Engineer: The target is a coil containing protein from unclassified Caudoviricetes.

Target sequence: MKCDIGHFEIKAEGRCYNLIPSFENIMKLGDGEELIDIYNTLHGIAEAPEHPEILKDFYVYLVGLSAEVIRACSDIDPSLLLVDVVDRNGKFKLKLGSGKKLTPERQIILAAGLVRHGVAGVNPDIKSKAKGKAATSVDLWEFINTARVHLEITRNEALSLTMTEFAKMMHIKFPPEKTAVDVISDDEYDEAMSRLAAINKIRDVH

Starting binder sequence: MKTLKLELEFDDDDGDTIEIYVYRDSDPGNDTIVVIIKYDGEEYEFTYDVDGWDDETIELLITLVVLRPLVRFEMLN

Analyst: The structures are computed rather than measured, as is every verdict on whether a change helps, harms or preserves binding.

Engineer: What happens with L60E and R68F in the binder's helix? L60 rests against the target's K56 and Y59, and R68 against its H43 and G44.

Analyst: The pair is predicted to weaken binding, so the starting sequence remains the working design. The mutant has no reliable placement on the target. Charging a packed leucine could be costly, as could losing arginine's polar tip, but the effects can't be separated.

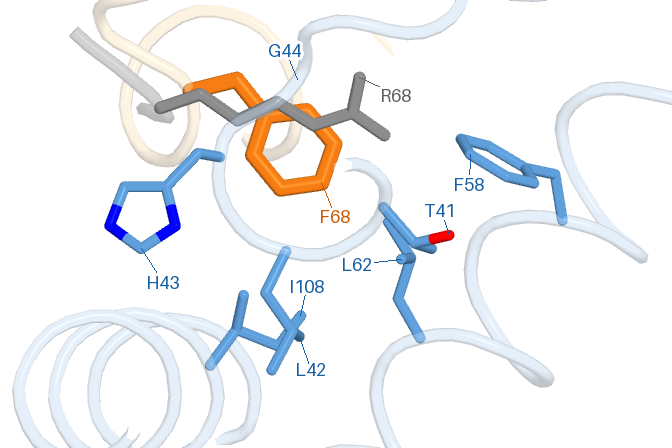
R68F near target H43 and G44, with the old side chain gray, the new one orange and target residues blue. Only one of the repeated predictions is pictured each time, with dashes for its possible hydrogen bonds; the discussion ignores those that don't recur across predictions.

Engineer: What about L67E with R72K? L67 touches target I108 and I109, while R72's backbone hydrogen-bonds to target R116.

Analyst: Predicted binding is reduced, and both are dropped. The binding arrangement becomes uncertain. I suspect the glutamate, since two isoleucines offer its charge no partner, whereas lysine could still make a backbone bond.

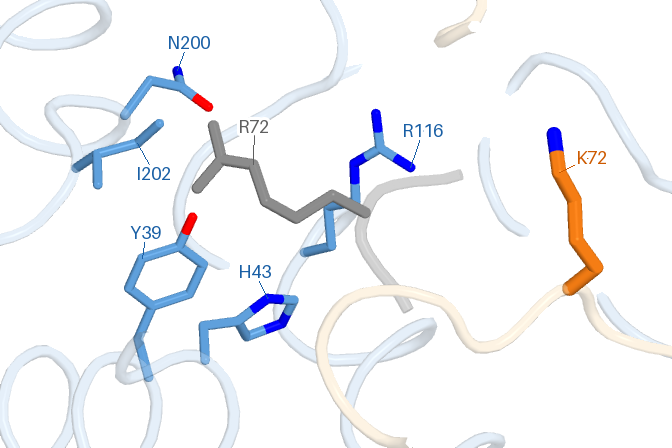
R72K, overlaid on the earlier pose, near target H43 and R116.

Engineer: And F46H alone? That strand residue lies against target V205.

Analyst: Predicted binding is unchanged, and the working design stays. Histidine makes no lasting contact, which suggests the V205 contact contributes little.

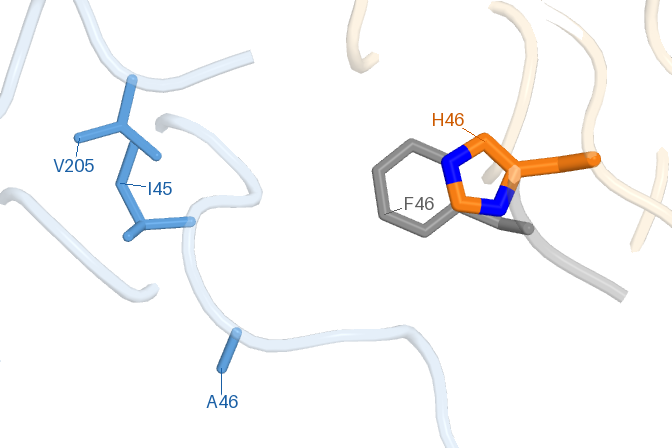
F46H with target I45, A46 and V205.

Engineer: Take E45L, W53M and E74Y. E45 has no consistent partner, W53 covers target E50, H51, P52 and L55, and E74 grazes target R116.

Analyst: The modelled interaction gets weaker, so none is kept. No dependable pose emerges. Losing tryptophan's broad ring is a plausible cause, though the other substitutions may share the blame.

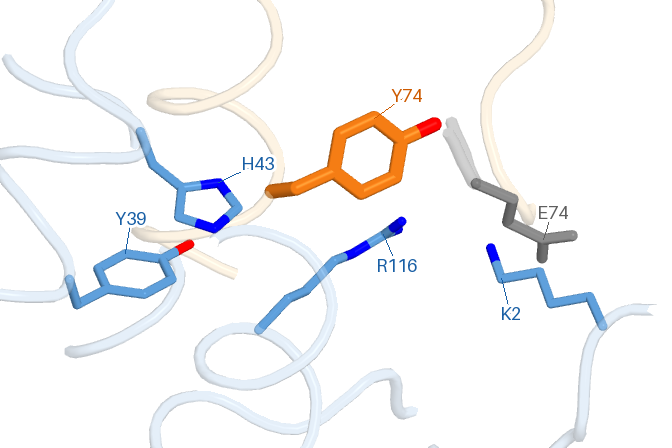
E74Y, overlaid on the earlier pose, near target H43 and R116.

Engineer: How do L67M and V71I fare? L67 meets target I108 and I109, and V71 meets target H43, I109 and A112.

Analyst: Computed binding goes up, and this becomes the working design. M67 keeps both isoleucines and also reaches target E105, while I71 retains valine's partners. A longer chain and an extra carbon probably fill this largely nonpolar patch better, though either could account for the gain.

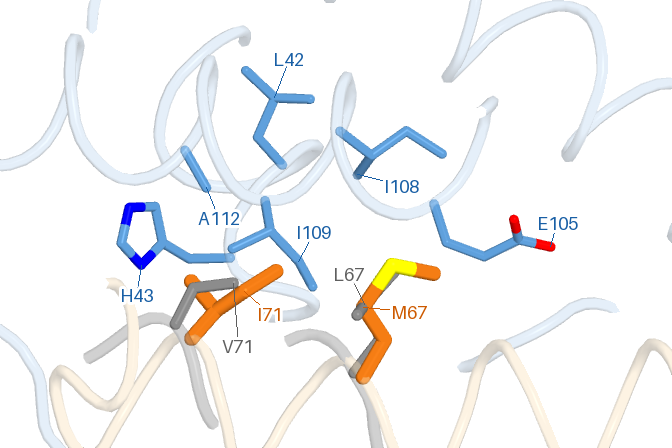
V71I and L67M among target H43, E105, I108, I109 and A112.

Engineer: Suppose we add T63Y and E74Y. T63 touches target E105, and E74 now forms a salt bridge with target R116.

Analyst: That is a much poorer predicted binder, and we discard it. It has no convincing pose. Tyrosine at 74 gives up the charge pairing, and a rigid ring at 63 may fit badly beside E105.

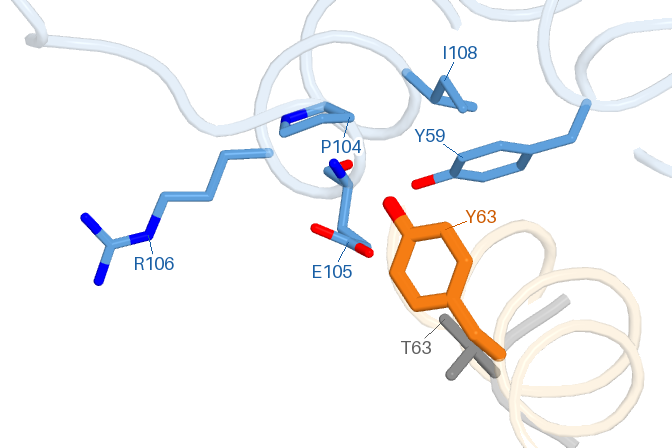
T63Y, overlaid on the earlier pose, near target Y59, E105 and I108.

Engineer: What of T63K with L64Y? T63 sits by target E105, and L64 against target L55 and Y59.

Analyst: These are predicted to strengthen binding, and both carry forward. K63 forms a salt bridge with E105. Y64 contacts target I45, A48, L55, F58 and L62, and hydrogen-bonds to the backbone of target A46. The binder shifts, bringing its Y48 onto target A48 and M67 onto Y59, while W53 leaves target E50 and H51. Charge pairing and a better-filled hydrophobic pocket could both contribute.

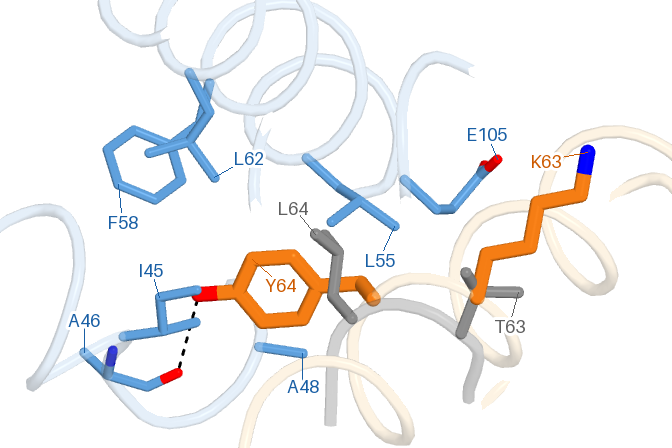
L64Y and T63K with target A46, L55, F58, L62 and E105.

Engineer: Then W53T and T57L? W53 lies on target P52 and L55. T57 touches target P52 and K56, hydrogen-bonding to the lysine.

Analyst: Computed binding goes down sharply, so the working design stands. The mutant can't be placed with confidence. Threonine probably covers too little of the surface tryptophan did, and leucine's side chain cannot hydrogen-bond to K56.

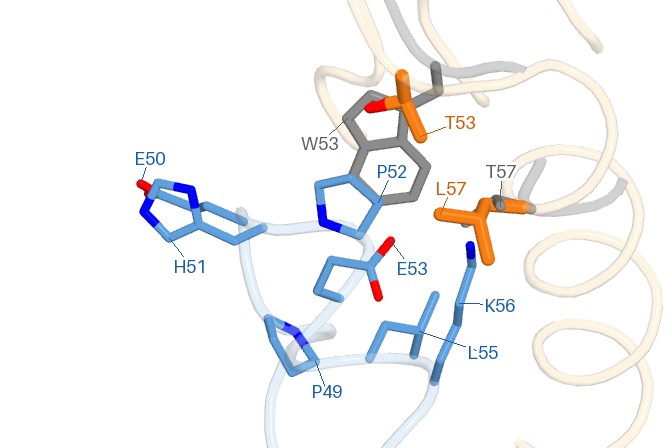
T57L and W53T, overlaid on the earlier pose, near target P52, L55 and K56.

Engineer: Consider Y64D and I71E. Y64 occupies the pocket around target L55 and F58, and I71 contacts target H43, I109 and A112.

Analyst: The modelled interaction gets far weaker, and neither survives. No trustworthy pose remains. Both put carboxylates against mostly nonpolar surfaces, where shedding water is likely to go unrewarded.

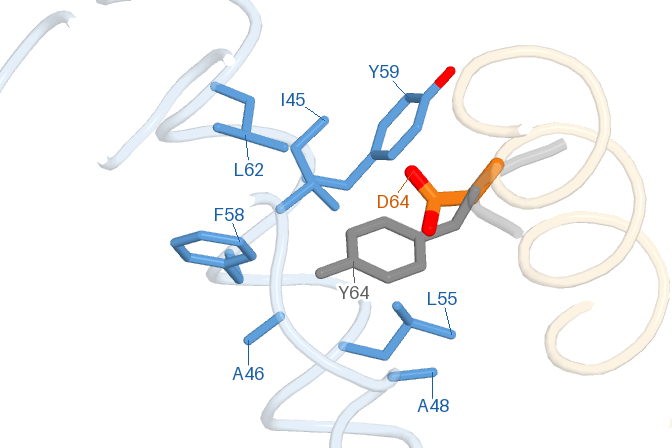
Y64D, overlaid on the earlier pose, near target L55, F58 and L62.

Engineer: How about Y64F and L70K? Y64 has its pocket contacts and the bond to target A46, while L70 touches target I109.

Analyst: Predicted binding is reduced, so we keep Y64 and L70. F64 still meets target A48, L55, F58 and L62, but loses I45 and the hydrogen bond. K70 finds no stable partner. As the pose shifts, W53 regains target E50 and H51, and M67 leaves Y59. The missing hydroxyl or the lost leucine contact could explain the decline.

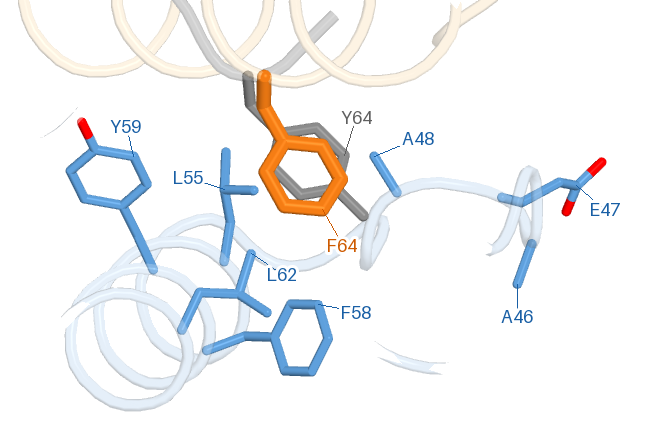
Y64F with target A46, A48, L55, F58 and L62.

Engineer: What do L61F, E74Q and L76I do? L61 touches target L55, and the two loop residues currently have no regular partners.

Analyst: They are predicted to weaken binding greatly and are set aside. The binder's position is unresolved. Phenylalanine may crowd L55, but that is a guess with three simultaneous substitutions.

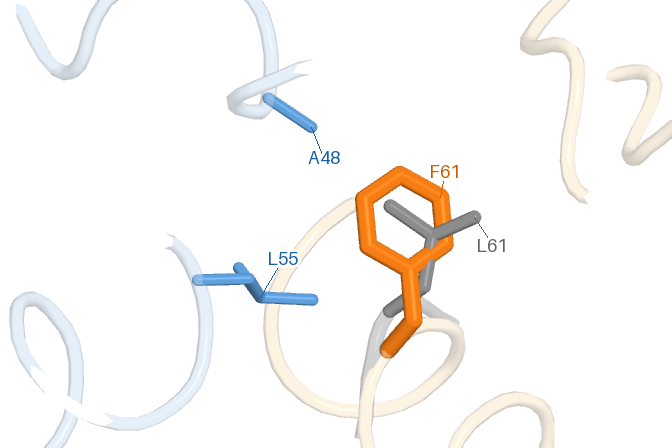
L61F, overlaid on the earlier pose, near target A48 and L55.

Engineer: And L61I, K63H and L70F? The old residues contact target L55, E105 and I109 respectively, K63 through a salt bridge.

Analyst: This mutant is a far poorer predicted binder, and the working design holds. It lacks a credible pose. Histidine is shorter and mostly uncharged, so it probably forfeits the salt bridge, and the reshaped hydrophobic residues may also fit less well.

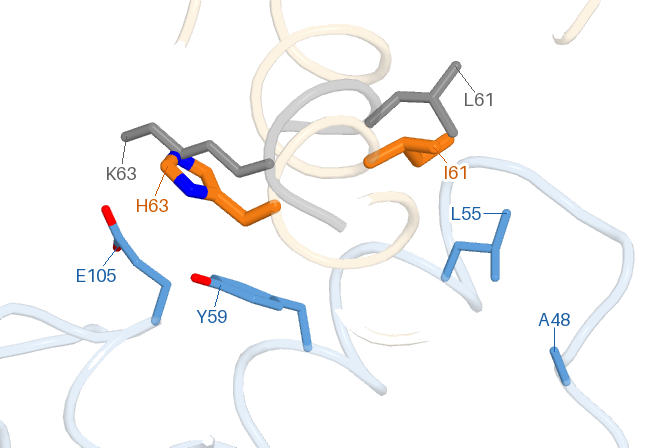
K63H and L61I with target L55, Y59 and E105.

Engineer: What does L76Y do by itself? That loop leucine has no persistent contact at present.

Analyst: Predicted binding is improved, and Y76 joins the working design. It nestles against target F8, H43, I109, A112, G113 and R116, and binder E74 gains a salt bridge with target R203. The gain belongs to this one substitution, probably because the ring covers a surface that leucine did not hold.

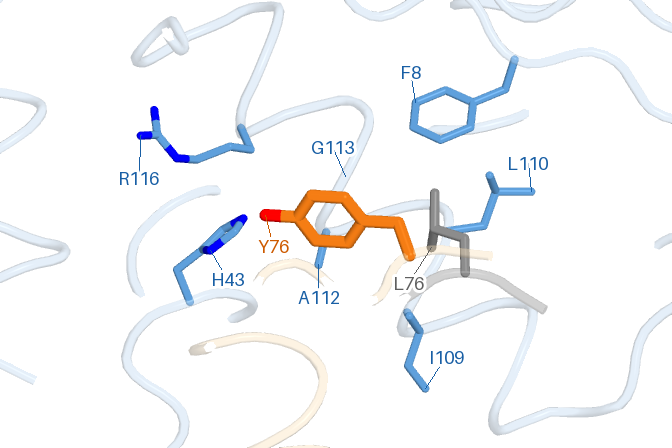
L76Y among target F8, H43, I109, A112, G113 and R116.

Engineer: And R72K alone? R72 now only brushes target R203 and H206.

Analyst: Computed binding stays about level, so arginine remains. Lysine brushes the same residues, as suits a peripheral position. This fits L67E having caused the earlier loss, although the design has since changed.

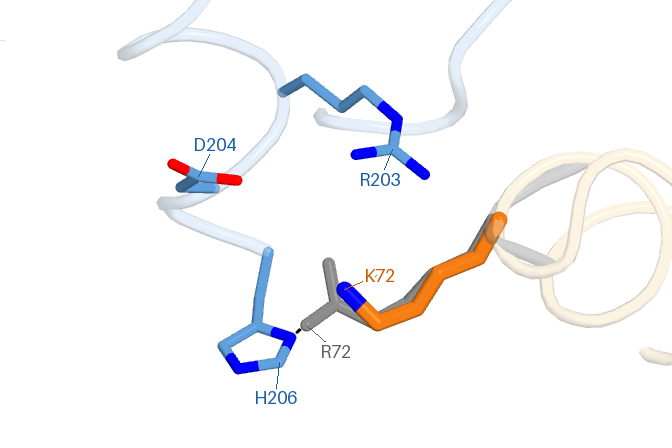
R72K near target R203, D204 and H206.

Engineer: What about F46H with M75I? F46 skims target E47, and M75 skims target I109.

Analyst: The modelled interaction gets stronger, and both are adopted. The new side chains remain just as marginal, so their own contacts don't explain it. Elsewhere, binder R68 gains target A46 and E47, and I71 gains target I45, while the E74 bridge to R203 disappears. The benefit may be indirect.

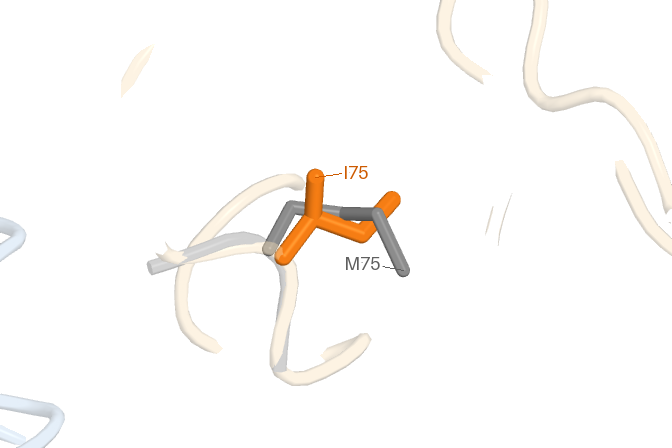
M75I, with no target residue close enough to draw.

Engineer: Take Y64V and L70Y. Y64 contacts target I45, A46, A48, L55 and F58, keeping its hydrogen bond, and L70 hardly reaches target I109.

Analyst: Computed binding goes down steeply, and we retain neither. The pose is no longer well defined. Valine is probably too short for the pocket, although tyrosine at 70 could add to the damage.

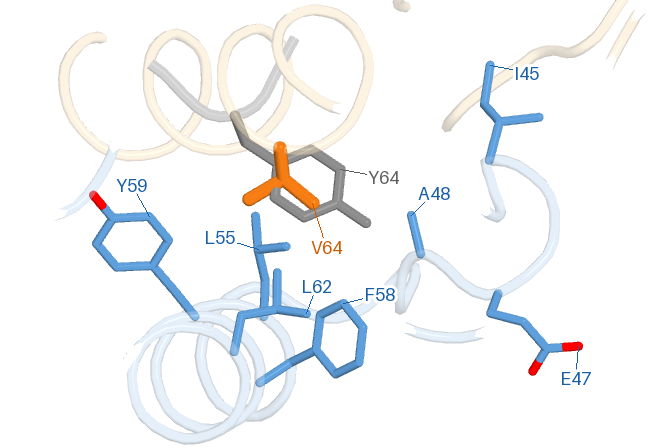
Y64V, overlaid on the earlier pose, near target I45, A48, L55 and F58.

Engineer: How do L8Q, T57D and P69M turn out? Binder L8 and P69 make no sustained contact, while T57 touches target P52 and hydrogen-bonds to K56.

Analyst: This is a better predicted binder and becomes the working design. D57 keeps P52 and forms a salt bridge with K56. Q8 stays out of contact, and M69 grazes target A46. Binder R68 gains a hydrogen bond to target T41's backbone. Y64 trades target I45 and its A46 bond for P49 and Y59, and binder Y48 loses a hydrogen bond to target E47. The new charge pair may help, as may removing a proline from the helix.

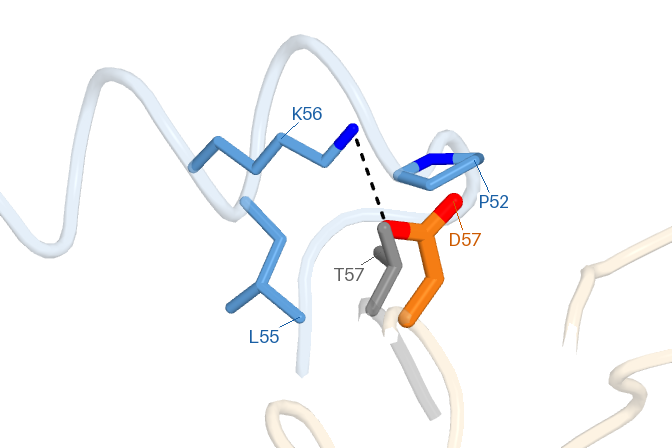
T57D with target P52, L55 and K56.

Engineer: What about W53F, R68L and Y76R? W53 covers target H51, P52 and L55. R68 touches target A46 and hydrogen-bonds to the backbone of T41, L42 and G44. Y76 covers the patch around target F8 and A112.

Analyst: Predicted binding is greatly reduced, and all are rejected. The binder sits differently, with F53 on target I109, L68 on Y59 and R76 on P52. Leucine cannot replace arginine's hydrogen bonds, and altering both flanking aromatics too probably removes what held the original orientation.

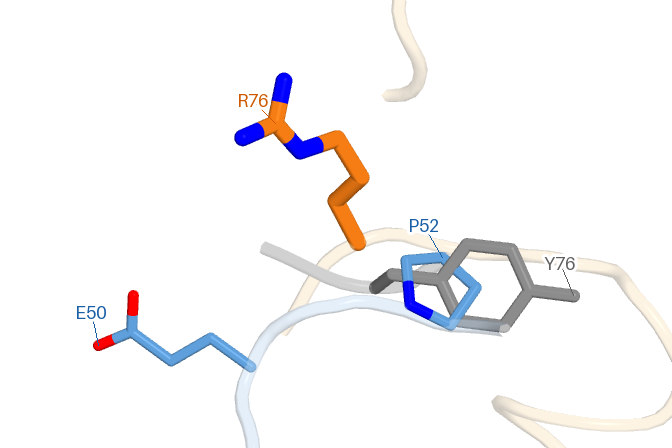
Y76R near target E50 and P52, with the old binder overlaid on the new pose.

Engineer: Which design comes out best overall?

Analyst: The working design, carrying L8Q, F46H, T57D, T63K, L64Y, L67M, P69M, V71I, M75I and L76Y. It is a far better predicted binder than the start, with a confidently modelled interface.

Final binder sequence: MKTLKLEQEFDDDDGDTIEIYVYRDSDPGNDTIVVIIKYDGEEYEHTYDVDGWDDEDIELLIKYVVMRMLIRFEIYN

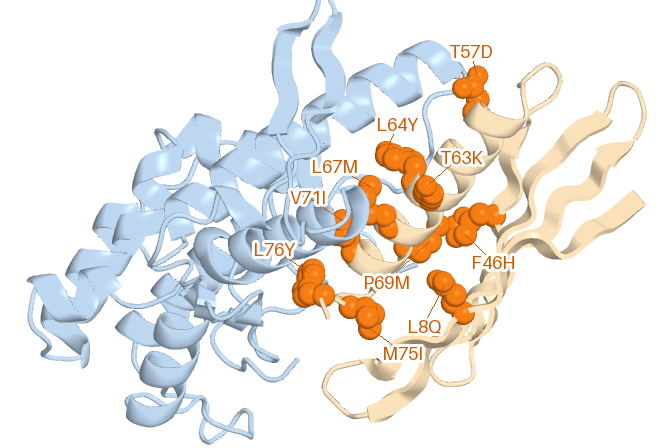
The final complex, with the target pale blue, the binder pale orange and side chains that differ from the start as orange spheres.

Engineer: So what does this target want from a binder?

Analyst: The predictions favor a helix with a hydrophobic face and an aromatic residue in each flanking loop. Binder W53, L60, L61 and Y64 gather around target L55, with tyrosine preferred at 64, although its hydrogen bond does not persist. Nonpolar M67, L70 and I71 cover target I109 and its neighbors. Y76, beside target F8 and H43, is the one gain traced to a single substitution.

Around that core they favor matched polar groups: an acid at binder 57 for target K56, arginine at 68 for the backbone of target T41, L42 and G44, and glutamate at 74 for target R116. Lysine suits 63 beside target E105, though the final model shows contact without a salt bridge. Binder positions 46 and 72 tolerate the swaps tried.

They disfavor acids at binder 60, 64, 67 and 71, smaller residues at 53, small ones at 64, and rings at 61, 63 and 70. Those warnings all come from combined substitutions, so each is tentative.